A phenylalanine on a loop of the target, flanked by a lysine, offers an aromatic face at this site, which also spans strands, helices and several acidic side chains. The target is a RanBD1 domain-containing protein from Pichia, possibly a single domain of it, and the binder is a 93-residue minibinder. All structures and binding effects here are computed, not measured.

Target sequence: MAAEFTTKQLYGGAITMSVPADMVDASEFRQVPDTQEVYVGRENPDYSVIVDLLECVPGNTVTEALDEHMQEITRLNSAVVGQTKVLSQHEVRSGDPLAALCGVRVFEQQVPKFGKQQDTESVIITIALLRLRAPASTDVLITFNKHVTGPEEKVSVASVEEAATEMVKSLTVRNVALFVS

Starting binder, the first working design: EFTIQELIDILQFRFDDRSYLARVRRPRRRKFNDERRRRLMELADEGYGEMDDDDKEAIEEYIRQAEDDGEDEDDIIQNVIFIIILFNMFNKR

In silico complex, binder last:
Amino acid sequence: MAAEFTTKQLYGGAITMSVPADMVDASEFRQVPDTQEVYVGRENPDYSVIVDLLECVPGNTVTEALDEHMQEITRLNSAVVGQTKVLSQHEVRSGDPLAALCGVRVFEQQVPKFGKQQDTESVIITIALLRLRAPASTDVLITFNKHVTGPEEKVSVASVEEAATEMVKSLTVRNVALFVS
Amino acid sequence: EFTIQELIDILQFRFDDRSYLARVRRPRRRKFNDERRRRLMELADEGYGEMDDDDKEAIEEYIRQAEDDGEDEDDIIQNVIFIIILFNMFNKR
């Protein structure tokens, strides 16, 4: 995990956020959805940062909202039923004036390899949520994925949690016109 | 060092749409025009040609499986190009 961060202009500068300095912007190599920003480790593809702009999910607490987002990620990843493990969670104080909820969760899933339902790999997934109140009325979700690429590899939960916390604490809305009500 | 299969497994699902996207009016992203796409396809073709047989087979199997799953052809092509470009970046030291 790189300890160094750099500020990126996301969504054309409407949002700024610190991102680890050693990452490549996926939009340089393929089209990326308008609601996403995607970064992949420059030296190592087994970690990535994804920012999603989402409708607010049900839930009035950090835990409730993170539960909903984790459930959707579980569905999208086709993760093995009953094998998602929450490893840590904490609330974060965001400096953004629109912040309504802010928190980080680290969890582990067993995800099938492409086309091979019986073969799975372990992924450490860290999500950081910033719920923005009106006029944005949006859940901003930062997903920091770390694939475990060998049986001997160990992922520091504290390290990935700290990185996600740094990213979400730095996230600032510069232009609310990004959000369409 | 990464094999093509490892990259496929790592990069799957990164561009999946969530079922509850916010509506946004974002400033124009740098256009991914036909010239850039053509250059990336040329680089991917060169990279593919330099791969060993196992990595080539992994690309071909990815394409077959994605087609069988009904994935959009343009998305398949973009994913293959992306995978090959990253493979070359991470394995050229």

Binding of the Gln12Phe/Arg18Pro/Leu21Phe/Leu40Tyr mutant is predicted to be weaker than that of the working design. Proline cannot keep the binder's Arg18 salt bridge to target Asp52, and the new Phe12 loses a hydrogen bond to the backbone of target Pro112. Tyr40 only grazes target Phe29. The binder's Phe21 reaches more of the target, including Pro33 and Leu54, but apparently does not compensate.

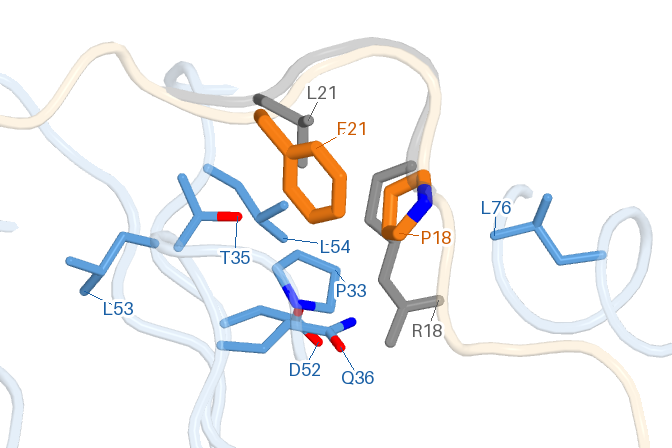
Arg18Pro and Leu21Phe near target Pro33, Asp52 and Leu54, with old side chains gray, new ones orange and target residues blue. The close-ups each come from a single predicted structure, whose polar contacts are dashed; the text goes by what most predictions agree on, which may be fewer bonds.

With Arg29Trp, binding is expected to stay about level. This arginine in the binder's long loop pairs with target Glu37 and hydrogen-bonds to the backbone of Pro33 and Gln36. Tryptophan lies against target Tyr11 and Gly12 instead. Either the new contacts offset the old, or the position contributes little.

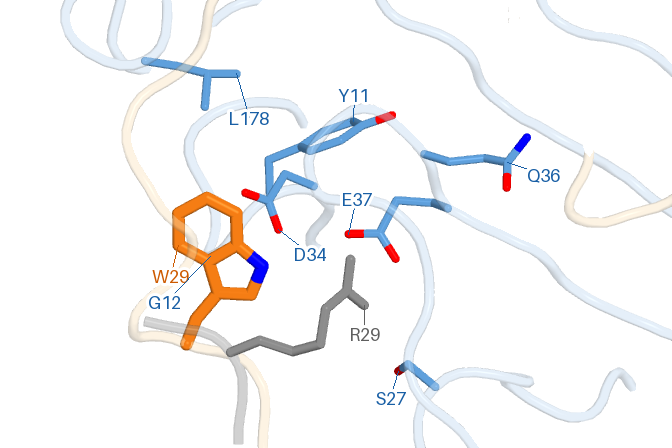
Arg29Trp with target Tyr11, Gly12, Gln36 and Glu37.

Predicted engagement of the target persists essentially unchanged with Arg93Lys. The edit keeps a positive charge at the binder's C-terminus, where neither side chain makes lasting contact.

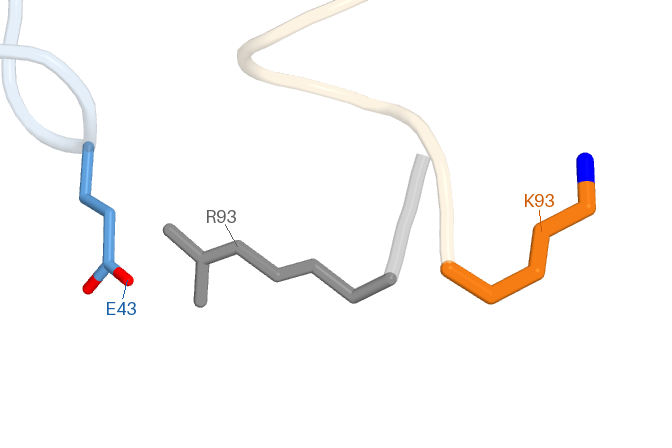
Arg93Lys with target Glu43.

Ile10Arg makes predicted binding stronger. Isoleucine in the binder's first helix rests against target Pro45, Asp46 and His147. Arginine keeps those contacts and adds salt bridges to target Asp46 and Glu121. Its long stem probably stands in for isoleucine while its charged tip satisfies the acids. This becomes the working design.

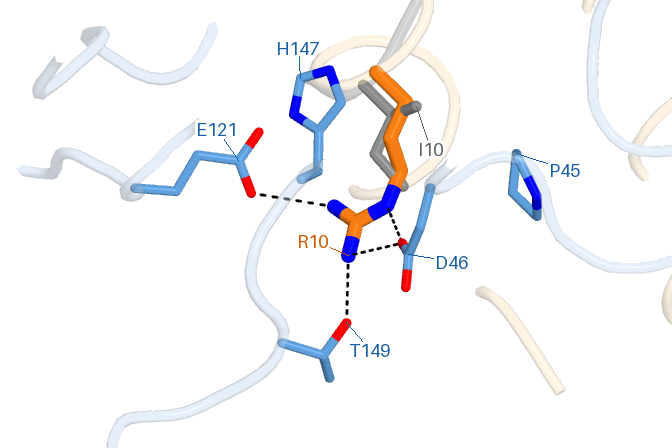
Ile10Arg with target Pro45, Asp46, Glu121 and His147.

The short version for Leu11Val/Phe15Trp/Arg29Lys/Leu86Glu: likely worse binding. On the binder, the shorter Val11 no longer reaches target Val40, and Trp15 loses phenylalanine's contacts with target Ala26, Val32 and Pro33. Lys29 keeps the salt bridge to target Glu37 but drops the backbone hydrogen bonds, while Glu86 just brushes target Pro45. Lost nonpolar contact is a plausible cause, though no edit is isolated.

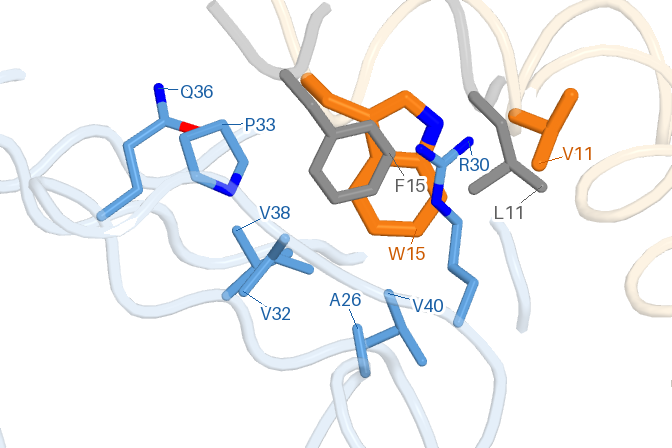
Phe15Trp and Leu11Val with target Ala26, Val32, Pro33 and Val40.

Under Arg29Asn, the modelled interface becomes neither appreciably stronger nor weaker. Asparagine makes no lasting contact, but the binder's Arg26 takes up hydrogen bonds to the backbone of target Pro33, Asp34 and Gln36. Together with the tryptophan result, this suggests that Arg29 is dispensable, here perhaps because a neighbor covers for it.

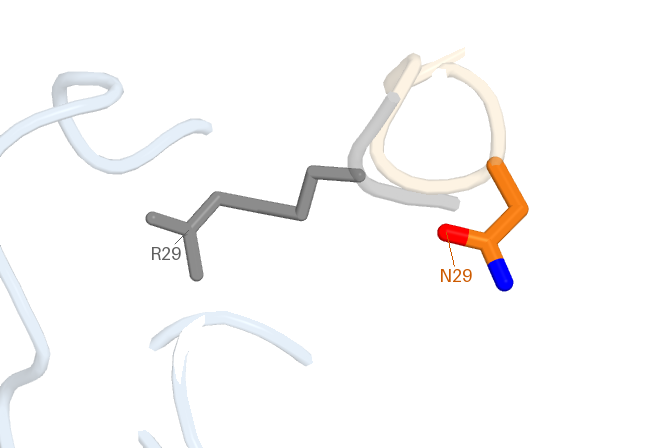
Arg29Asn, with the old binder laid onto the new pose and no target residue close enough to draw.

For Arg10Ile/Gln12Tyr/Ala22Leu/Arg25Tyr, computed binding is far weaker than the working design's. Restoring isoleucine removes the salt bridges to target Asp46 and Glu121, and the binder's Tyr12 stays on target Phe114 without bonding to Pro112. In the binder loop, Leu22 and Tyr25 lose their backbone pairing with target Leu53 and Leu178, respectively. The reversion undoes a known gain, and the loosened loop probably adds to the cost.

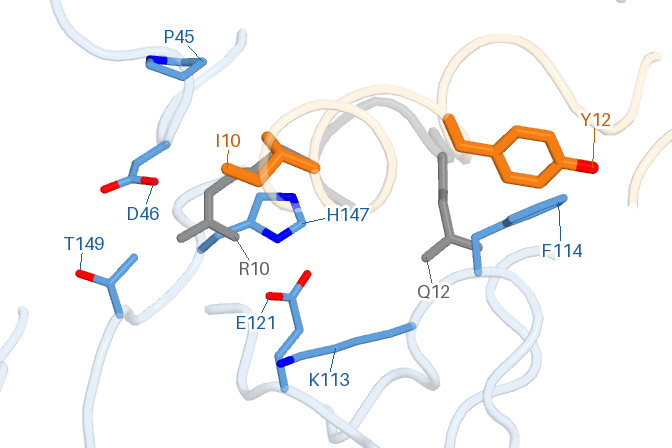
Arg10Ile and Gln12Tyr with target Asp46, Phe114, Glu121 and His147.

With Gln5Leu/Arg14Val/Asn79Asp/Phe90Tyr, binding is expected to increase. In the binder's first helix, Leu5 settles against target Phe114 and Val14 against target Val38, nonpolar partners replacing polar residues that made only glancing contact. In its fourth helix, Asp79 turns a hydrogen bond with target Arg30 into a salt bridge. Tyr90 lies along the target's Gly41 to Pro45 stretch and adds a hydrogen bond to the Gly41 backbone. The credit cannot be divided, and all four edits enter the working design.

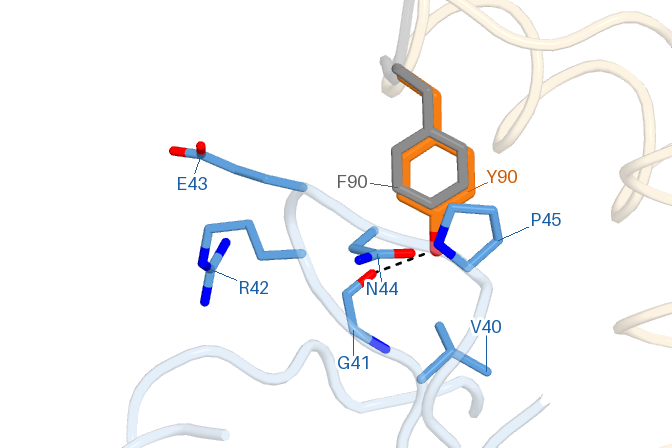
Phe90Tyr with target residues Val40 through Pro45.

Predicted engagement holds about steady with Phe13Val. In the binder's first helix, valine retains phenylalanine's contacts with target Asn77, Val111, Asn145 and His147, giving up Val123. A smaller nonpolar side chain seems sufficient, but the working design keeps phenylalanine.

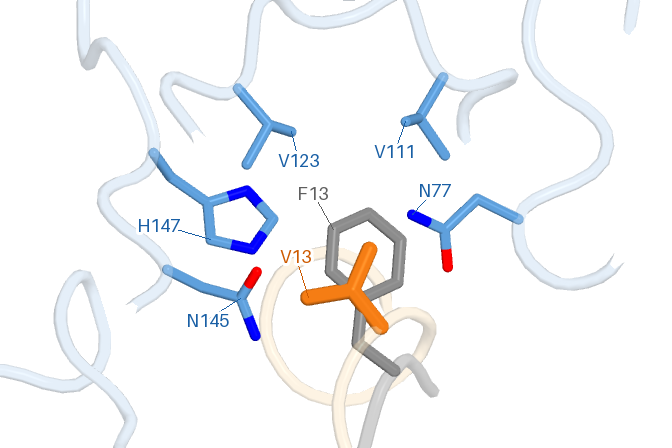
Phe13Val with target Asn77, Val111, Val123, Asn145 and His147.

Leu7Tyr/Ile8Glu/Phe13Tyr/Arg25His makes predicted binding weaker. The binder's Tyr7 and Glu8 still meet target Pro45 and Phe114, respectively, though glutamate is a less natural partner for an aromatic ring. Tyr13 bonds to the backbone of target Pro112 but leaves Val123, Asn145 and His147. His25 keeps its pairing with target Leu178 and loses the bond to Ala177. The unedited binder Tyr90 also loses its Gly41 bond, so the cost may be spread out.

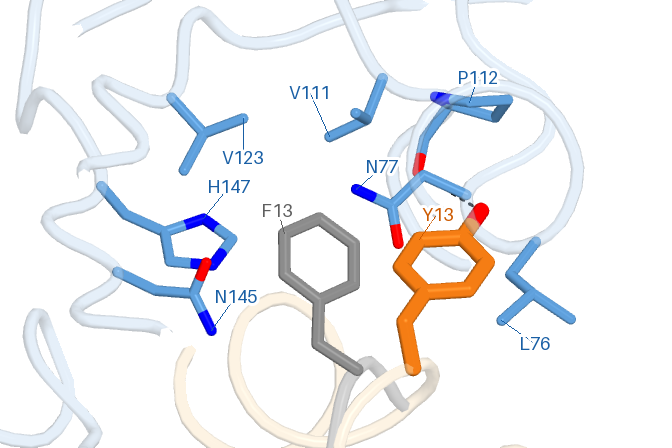
Phe13Tyr with target Asn77, Val111, Pro112 and His147.

The short version for Val14Ser/Ala22Met/Arg28Val/Leu86Val: likely much worse binding. The binder's Ser14 gives up target Val38, and Val86 loses leucine's contacts with target Phe29 and Val40. Position 28 has little contact before or after. Met22 reaches target Thr138 but loses the backbone pairing with Leu53, and the neighboring binder Arg23 loses its pairing with target Val180. As with leucine earlier, bulk at position 22 may push the loop off the target, though neither replacement is tested alone.

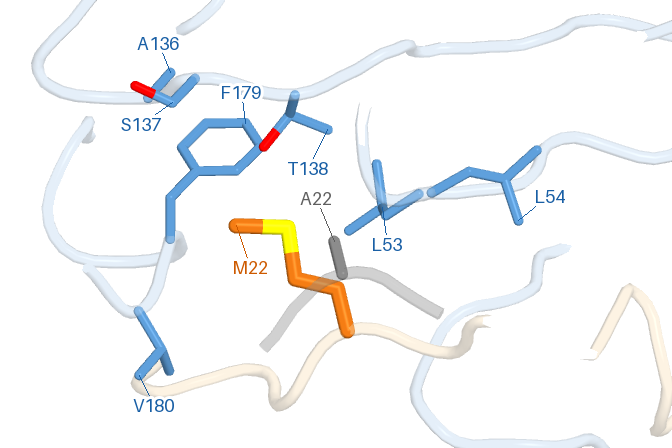
Ala22Met with target Leu53, Leu54, Thr138 and Val180.

Under Asp9Leu/Phe13His/Asp17Tyr/Met89Glu, the modelled interface weakens. The binder's Leu9 removes a like charge near target Glu121 but forfeits a hydrogen bond to the Phe114 backbone. His13 bonds to target Asn77 and His147 while leaving Val111 and Val123. Tyr17 picks up target Pro33, and Glu89 loses methionine's contacts with target Val24 and Arg42. The new polar bonds may not repay the lost nonpolar packing.

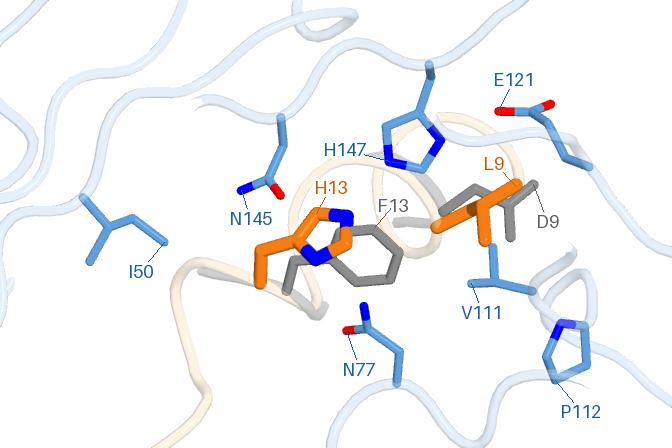
Phe13His and Asp9Leu with target Asn77, Val111, Glu121 and His147.

Binding of the Tyr20Gln mutant is predicted to be weaker than that of the working design. This binder loop tyrosine nestles among target Leu54, Val57, His69 and Glu72, hydrogen-bonds to His69 and pairs its backbone with Glu55. Glutamine sustains none of this, and the binder's Ser19 and Ala22 also lose their bonds to target Glu72 and Leu53, respectively. The ring appears to anchor this whole stretch.

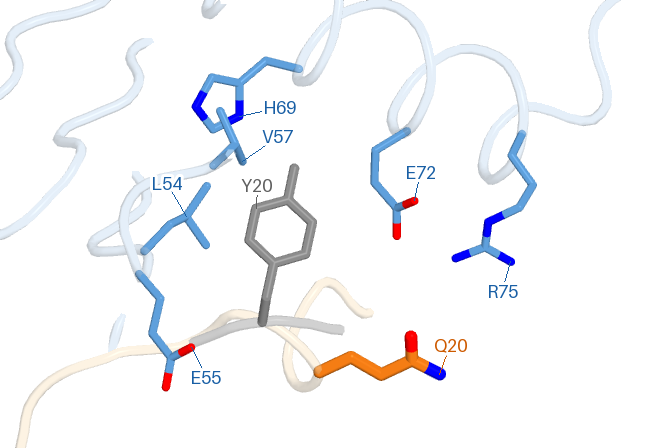
Tyr20Gln with target Leu54, Glu55, Val57, His69 and Glu72.

With Arg10Gln/Phe13His/Arg18Glu/Phe32Tyr, binding is expected to fall sharply. The binder's neutral Gln10 cannot form salt bridges with target Asp46 and Glu121, and His13 again leaves the target valines. Glu18 reverses the charge that paired with target Asp52 and loses contact altogether, while the loop's backbone pairing shifts by a residue. Tyr32 adds a hydrogen bond to the backbone of target Phe29, but the lost charge pairing probably outweighs it.

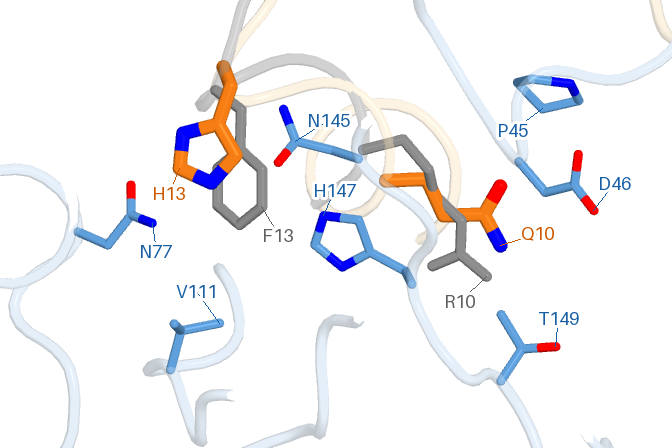
Phe13His and Arg10Gln with target Asp46, Asn77, Val111 and His147.

Predicted engagement is essentially unchanged with Asp17Gln. The binder loop's aspartate only skims target Leu76, and glutamine touches target Pro33 instead. The position seems peripheral, and the edit is not kept.

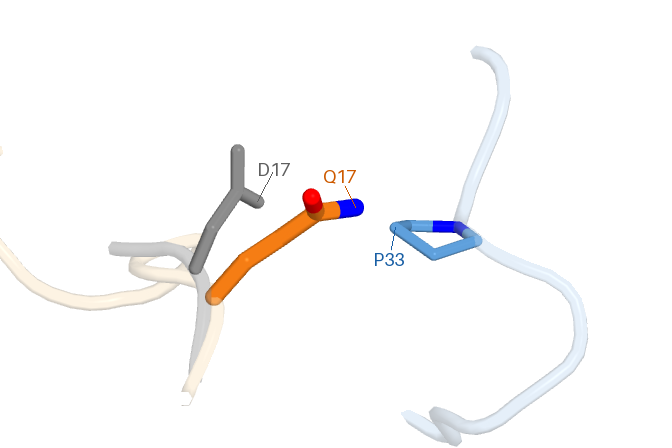
Asp17Gln with target Pro33.

The best design overall carries Gln5Leu/Ile10Arg/Arg14Val/Asn79Asp/Phe90Tyr. It is predicted to bind far better than the start, with a confidently modelled interface.

Final binder: EFTILELIDRLQFVFDDRSYLARVRRPRRRKFNDERRRRLMELADEGYGEMDDDDKEAIEEYIRQAEDDGEDEDDIIQDVIFIIILFNMYNKR

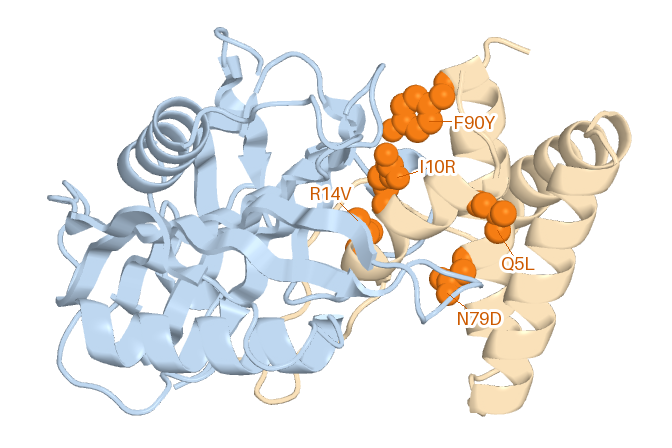
The whole final complex, with the target pale blue, the binder pale orange and side chains that differ from the start as orange spheres.

The predictions favor, most clearly, an arginine at binder position 10 to bridge target Asp46 and Glu121, and a tyrosine at 20 to sit among target Leu54, Val57 and His69. Evidence from grouped edits also supports arginine at 18 for target Asp52 and a small alanine at 22, where the loop pairs with the target's backbone. It likewise supports nonpolar side chains at 5, 14 and 86 for target Phe114, Val38 and Val40, aspartate at 79 for target Arg30, and tyrosine at 90 near target Gly41. Binder position 13 accepts phenylalanine or valine, while 17, 29 and 93 tolerate the single replacements tried. The changes to avoid are removing the positive charges that face the target's acids, replacing the ring at 20 with a flexible polar chain, adding bulk at 22, and putting polar groups where the binder covers the target's valines.